# Fitting a nanobody to an SCP2 domain

Exposed leucine side chains have no charge to pair with and no hydrogen bonds to offer, so how does a binder recognize them? That is the problem posed by a leucine-rich, largely helical site on an SCP2 domain-containing protein from Candidatus Bathyarchaeota.

The target sequence: MAFQERFESGVARFNKKVRESREILEVLEEYDGRSITLKVTDDTVYVFKIGREGLSLEVSPANPLEDMYLETSSQVLRRMLDEKKLNPTDLLLGKIKWRNISLKEVSIVKRLLEA

The starting nanobody, a 126-residue VHH: QVQLVESGGGLVQAGGSLRLSCAVSGRTSSDQIDGWFRQAPGKEREFVATIIHILGGTLYADSVKGRFTISRDTAKNMVFLQMNSLKIEDTALYYCAVASPYRGGNLTKPEAYDYWGQGTQVTVSS

Co-folded model of the target and the binder:
């Protein structure tokens, strides 16, 4: 679980900000009950569940949810997290794969990651 | 049905400039990616540039980086390729292409694109 502590800290930091931002509350309301499955091809699967009060994380679940889905390598993921930036070049080169998530939704994630 | 028509090709001296245009009709989704490829006689179709406009991202082949600029006018459904400092080796048939819908593949590969224009010839003379 190469990213577990980092994701736990990020979720805690994000959830602390939820009460301080109308924009974040509106996004959470829209996506309440949805989940994001992140497969890190050389590590494990992380599932982020979206609720009105914030995000929750499940690491290496026995039965991963199939809703919004992202797949990438630990190298790409580490760069994205270190830089707090979704690099369009990684998308254009096919280093990040996705299902059941639109380019508009990817742009929302990009904006939130960079804030 | 997405249809693409390229224009703006022609004969130009080395060091000169051309602007290619691609009129795109029949777009049904905002989840579309636009690109330019080129093919010289006896060679495979090669990547030139691609744009993912909703994220503000572009990618260029190393051979054209710094000289070519891809852009999109969403309101007019036009894609452009501004070509500056043209070289003899830029001589080729230039194609615009659209991936629709984009499914997360490598956009430097022709296989990632679903629709293609018929091409416009660019000839660079010494």
């Amino acid at each position: 679980m190469a990213f577990q502590e980092r994701f736990e800290s990020g979720v805690a930091r994000f959830n602390k900000k939820v009460r301080e931002s109308r924009e974040i509350l509106e996004v959470l309301e829209e996506y309440d009950g949805r989940s994001i499955t992140l497969k890190v091809t050389d590590d494990t699967v992380y599932v982020f569940k979206i609720g009105r009060e914030g995000l929750s994380l499940e690491v290496s679940p026995a039965n991963p949810l199939e809703d919004m889905y992202l797949e990438t390598s630990s190298q790409v993921l580490r760069r994205m997290l270190d830089e707090k930036k979704l690099n369009p070049t990684d998308l254009l080169l096919g280093k990040i794969k996705w299902r059941n998530i639109s380019l508009k939704e990817v742009s929302i994630v990009k904006r939130l990651l960079e804030a | 049905q997405v249809q693409l028509v390229e224009s703006g090709g022609g004969l130009v001296q080395a060091g000169g400039s051309l602007r290619l245009s691609c009129a795109v009709s029949g777009r049904t989704s905002s989840d579309q990616i636009d690109g330019w490829f080129r093919q010289a006689p006896g060679k495979e179709r090669e990547f030139v540039a691609t744009i993912i406009h909703i994220l503000g991202g572009t990618l260029y082949a190393d051979s054209v980086k710094g000289r070519f600029t891809i852009s999109r006018d969403t309101a007019k459904n036009m894609v452009f390729l501004q070509m500056n400092s043209l070289k003899i080796e830029d001589t080729a048939l230039y194609y615009c292409a659209v991936a629709s819908p984009y499914r997360g593949g490598n956009l430097t590969k022709p296989e990632a694109y679903d629709y293609w224009g018929q091409g416009t010839q660019v000839t660079v003379s010494s």

Every structure here, and every effect on binding, is computed rather than measured. Numbering is sequential along each chain, not by an antibody scheme.

## 1. T50R, G57P, Y102F and G105Y

In the binder's CDR2 loop, T50 rests on target L92, and G57 grazes P88 and L92. In CDR3, Y102 lies against target W98 and hydrogen-bonds to the L91 backbone, while G105 skims L91 through G94. Which way do these edits shift affinity?

Sharply downward, the prediction says, and no reliable complex emerges. Burying a charge or replacing glycines close to the target may be responsible. The starting design stays.

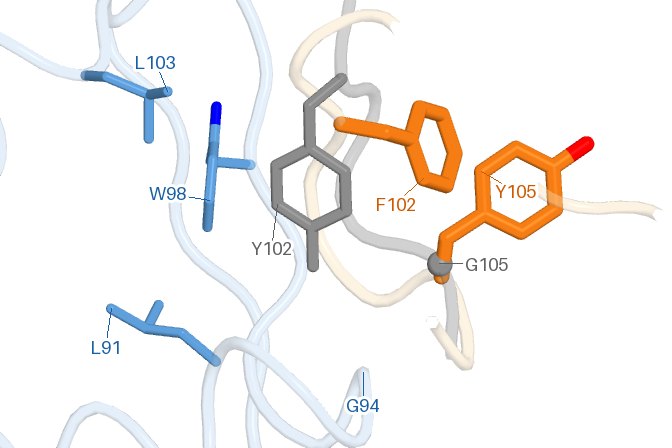
Y102F and G105Y laid onto the earlier pose, with old side chains gray, new ones orange, and target L91, G94, W98 and L103 blue. Each close-up shows one of several predicted models, with close polar atoms joined by dashes; only those that persist from model to model count as bonds in the text.

## 2. T50I and Y102D

Binder T50 touches target L92, and binder Y102 engages W98 and the L91 backbone. Gain, loss or no change?

A predicted gain, and both edits carry forward. I50 still meets L92, D102 only brushes W98 and loses the hydrogen bond, and binder L55 reaches target P88. Isoleucine may suit its leucine neighbor, but the contacts do not clearly explain the gain.

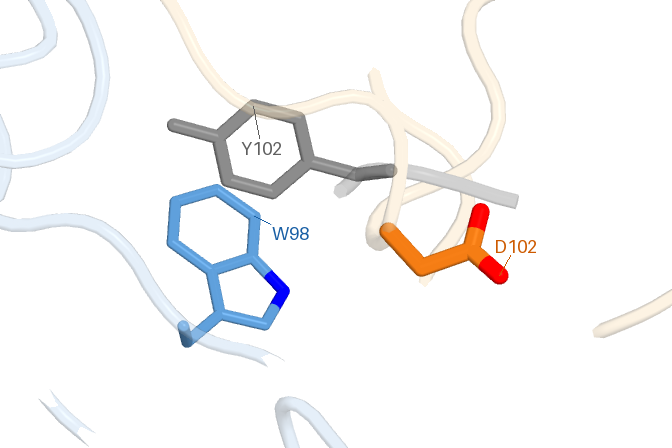
Y102D beside target W98, with the old binder laid onto the new pose.

## 3. I52P, L59R, P101G and G105A

Binder I52 and L59, in CDR2, cover target L92, L93 and L103. In CDR3, P101 touches target L103 and W98, hydrogen-bonding to the latter through its backbone, and G105 skims L91 through G94. What happens to binding?

It is predicted to fall steeply, with no dependable placement of the binder. These edits probably strip away too much nonpolar contact and disturb the loops' shapes.

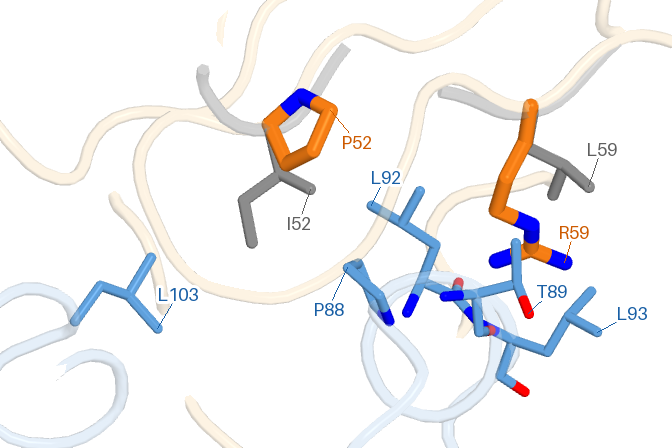
L59R and I52P laid onto the earlier pose, near target L92, L93 and L103.

## 4. D31G and N106F

Binder D31, in CDR1, touches target L103 and hydrogen-bonds to its backbone. N106, in CDR3, leans on target L93. Does this design retain, exceed or fall short of the binding of the best design so far?

It falls far short in the computation, which leaves its position uncertain. Glycine cannot make a side-chain hydrogen bond and phenylalanine may crowd L93, so either edit could be the cause.

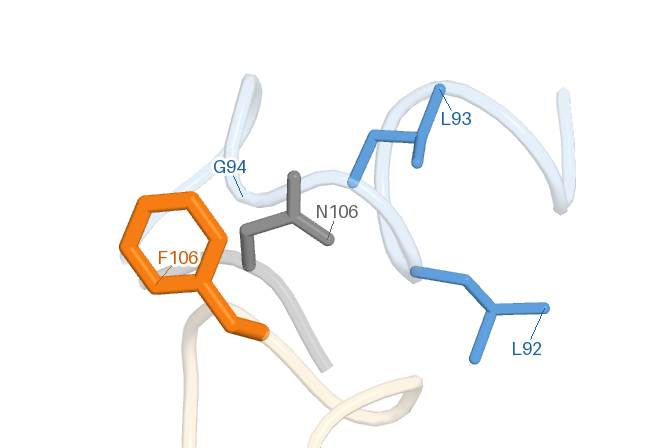
N106F with target L92, L93 and G94.

## 5. I33M, I50M, T58W and L59Y

Binder I33, in CDR1, meets target L103. In CDR2, I50 and L59 press on target L92, L59 also meets L93, and T58 grazes T89 and L92. In which direction does affinity move?

Predicted affinity drops a long way, and no trustworthy complex results. The new residues are largely hydrophobic, so the likelier trouble is too much bulk around L92.

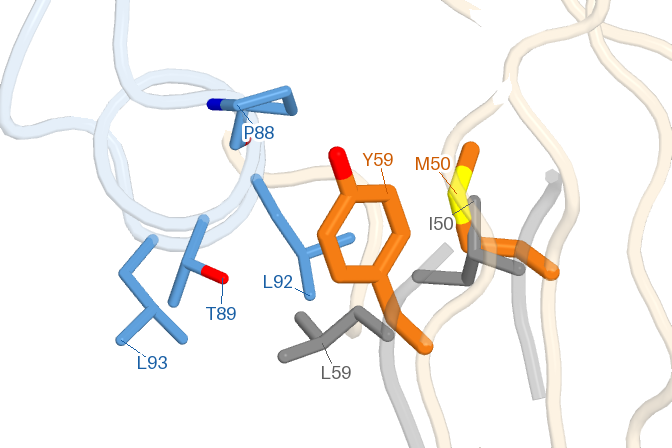
L59Y and I50M with target P88, T89, L92 and L93.

## 6. D31N and I52T

Binder D31 hydrogen-bonds to the backbone of target L103, and binder I52 bridges L92 and L103. Do these edits bring a gain, a loss or no change?

A large predicted loss, without a settled binding position. Threonine puts a hydroxyl between leucines, which is plausibly costly, though removing the charge of D31 may also matter.

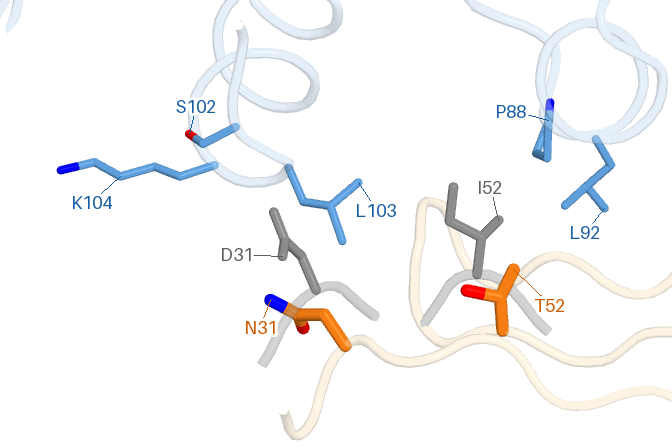
D31N and I52T near target L92, S102, L103 and K104.

## 7. I54F and L107N

Binder I54, in CDR2, lies against target L103 and K104. L107, in CDR3, touches target L92, and their backbones share a hydrogen bond. What becomes of binding?

It is expected to go down. N107 keeps both interactions, but F54 loses K104. Binder L55 leaves target V106 and S107, although binder I33 gains L92. The ring may displace CDR2, and asparagine may be a poor partner for leucine.

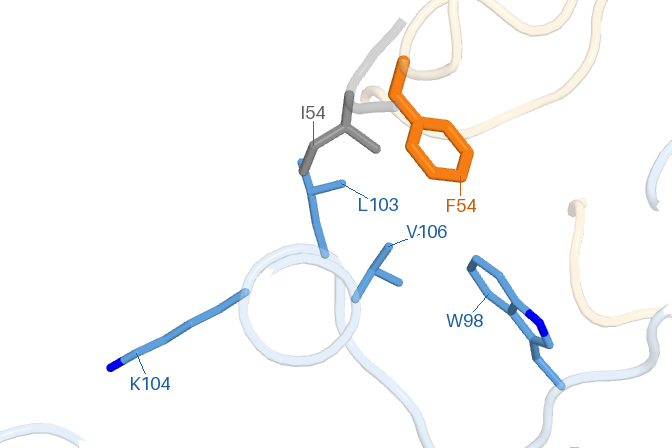
I54F with target W98, L103, K104 and V106.

## 8. L107F

Binder L107 holds target L92 by nonpolar contact and a backbone hydrogen bond. Does phenylalanine match, exceed or fall short of it?

It far exceeds it in predicted binding, and L107F carries forward. F107 preserves both interactions and also reaches target W98. Binder I33 gains target L92, and binder R103 gains target R99. This lone edit earns the credit, probably because its ring spans the nonpolar surface from leucine to tryptophan.

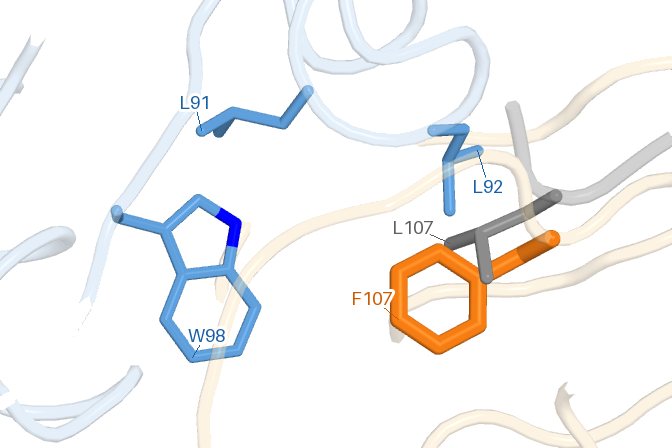
L107F with target L91, L92 and W98.

## 9. T28I, Q32R, I50T and G104N

Binder T28 and Q32, in CDR1, make no lasting contact. I50 touches target L92, and G104, in CDR3, pairs backbones with target W98. Which way does affinity go?

Upward, by prediction, and all four edits carry forward. N104 lies along target K97 and W98 and hydrogen-bonds to the W98 backbone. The restored T50 keeps L92, R32 grazes L103, and I28 stays clear.

Elsewhere, binder I33, I52 and I54 gain target W98, L91 and S107 respectively, while binder D31, P101 and R103 lose contacts. Fuller coverage of the target strand by N104 is a plausible reason, but that edit is not tested alone.

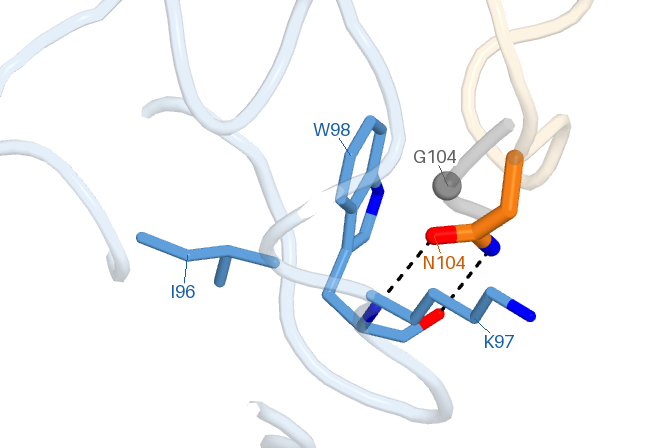
G104N with target I96, K97 and W98.

## 10. I52F

Binder I52 now sits among target L91, L92 and L103. Is a ring here a gain, a loss or neither?

A large computed loss. F52 keeps L91 and L92 but trades L103 for W98. Binder I54 loses target K104 and S107, and binder L55 also loses S107. The ring seems to lever CDR2 off that helix, so reaching W98 is not enough in itself.

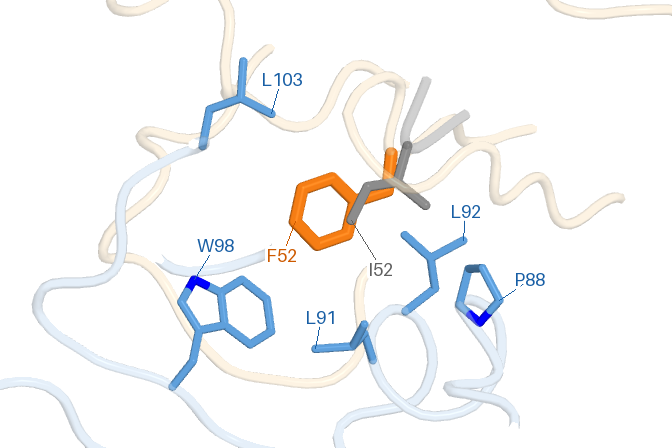
I52F with target P88, L91, L92, W98 and L103.

## 11. R32L, I54L, L55N and T108S

Binder I54 touches target L103, K104 and S107, while binder L55 covers P88, L91, V106 and S107. At the margins, binder R32 grazes L103, and binder T108 grazes L92 and L93. How does binding respond?

It drops heavily in the prediction. L54 only brushes L103 and S107, N55 meets P88 and K110, L32 makes no lasting contact, and S108 skims just L92. Binder I33 loses W98, and binder I52 loses L103. A poorer nonpolar fit in CDR2 is the likely cause.

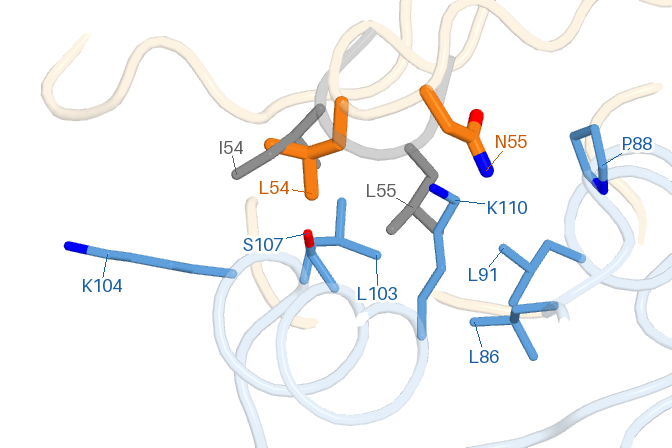
L55N and I54L near target P88, L91, L103, S107 and K110.

## 12. R32L

Binder R32 makes only glancing contact with target L103. Does leucine retain, exceed or fall short of its binding?

Predicted binding is roughly retained, and R32 stays. L32 touches L103 just as lightly. This suggests that the previous design suffers from its other edits.

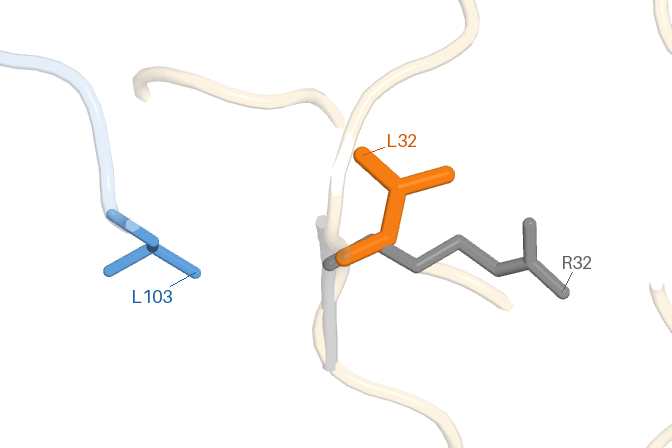
R32L beside target L103.

## 13. G57S, S100D, R103Y and F107R

Binder F107 spans target L92 and W98. Binder G57 grazes P88 and L92, and in CDR3, R103 brushes W98 while S100 has no lasting contact. Where does affinity head?

Far downward, as modelled. R107 keeps its L92 interactions but loses W98. S57 settles against P88, while D100 and Y103 add nothing. Binder I52 loses target L103, and binder I54 loses K104 and S107. Swapping the ring for a charge probably hurts, though the other edits may contribute.

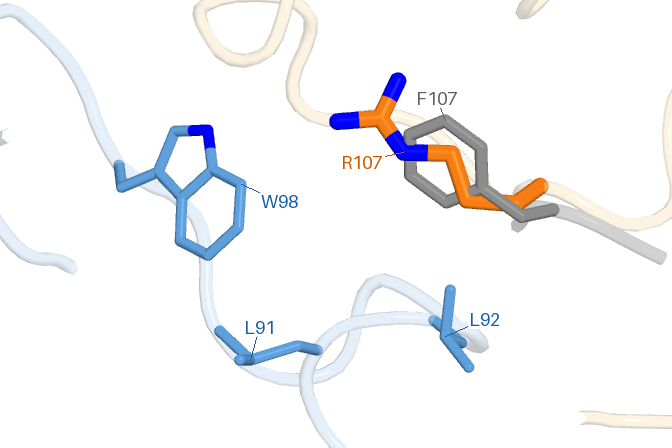
F107R with target L91, L92 and W98.

## 14. L55Y and N104L

Binder L55 covers target P88, L91, V106 and S107, and binder N104 lies on K97 and W98. Gain, loss or no change?

A large predicted loss. Y55 hydrogen-bonds to target K110 but keeps only P88 of its old partners. L104 touches target K97 and R99 and loses the W98 hydrogen bond. Binder I52 gains P88, while binder I33 and I54 shed contacts. The new bond apparently cannot repay what both loops give up.

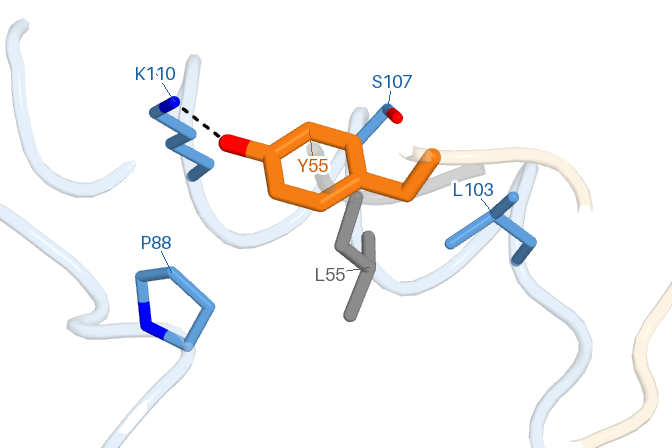
L55Y with target P88, L103, S107 and K110, the old binder laid onto the new pose.

## 15. T58V

Binder T58 lightly brushes target T89 and L92. What happens to binding when its hydroxyl becomes a methyl?

It is predicted to stay about level, and T58 remains. V58 makes the same faint contacts, so the hydroxyl probably matters little.

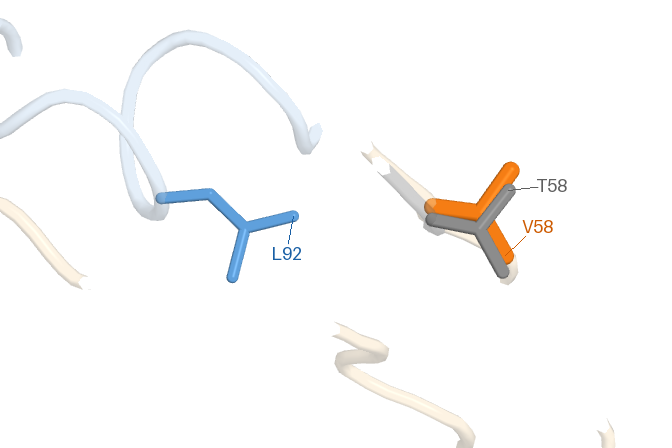
T58V beside target L92.

## 16. I52V, I54G, L55Y and T58D

Binder I52, I54 and L55 together cover target P88, L91, L92, L103, K104, V106 and S107, while binder T58 brushes T89 and L92. Does this design match, exceed or fall short of the best design so far?

Its predicted binding falls far short. V52 loses L91, G54 has only a backbone hydrogen bond to S107, D58 grazes L92, and binder I33 loses W98. Y55 leaves L91, reaches target L86 and K110, and hydrogen-bonds with L86 and S107. Added hydrogen bonds again seem a poor exchange for nonpolar fit.

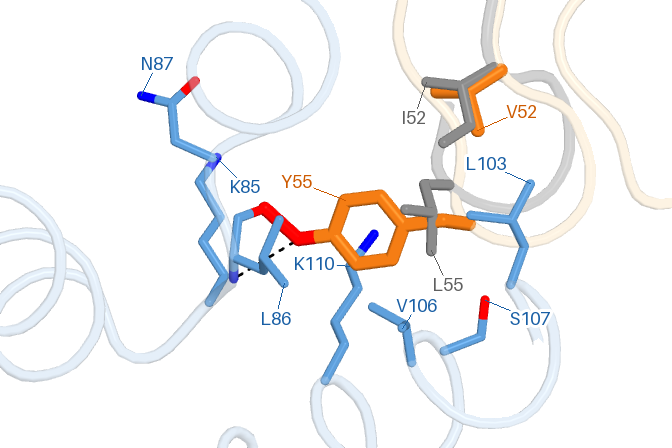
L55Y and I52V near target L86, L103, V106, S107 and K110.

## What this target wants

Design 9 is the overall best, with a confidently modelled interface and far better predicted binding than the start. It carries T28I, Q32R, Y102D, G104N and L107F.

Its sequence: QVQLVESGGGLVQAGGSLRLSCAVSGRISSDRIDGWFRQAPGKEREFVATIIHILGGTLYADSVKGRFTISRDTAKNMVFLQMNSLKIEDTALYYCAVASPDRNGNFTKPEAYDYWGQGTQVTVSS

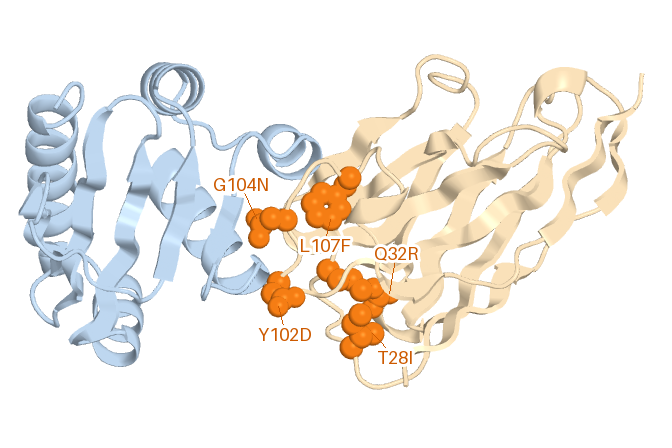
The final complex, with the target pale blue, the binder pale orange, and side chains that differ from the start as orange spheres.

The predictions favor aliphatic side chains at binder I33, I52, I54, L55 and L59, fitted against target L91, L92, L93, L103 and their neighbors. In CDR3 they favor phenylalanine at 107, bridging target L92 and W98, which is the clearest single improvement. The hydrogen bonds go to the target's backbone, from binder N104 to W98, G105 to G94, and F107 to L92. At the rim, binder position 32 tolerates leucine and 58 tolerates valine, while both threonine and isoleucine at 50 appear in improved designs.

The predictions disfavor phenylalanine at binder position 52. Less certainly, because those edits come in groups, they disfavor arginine or crowding at 50 and 59, polar residues at 55 and 107, and reshaping or shrinking I52 and I54.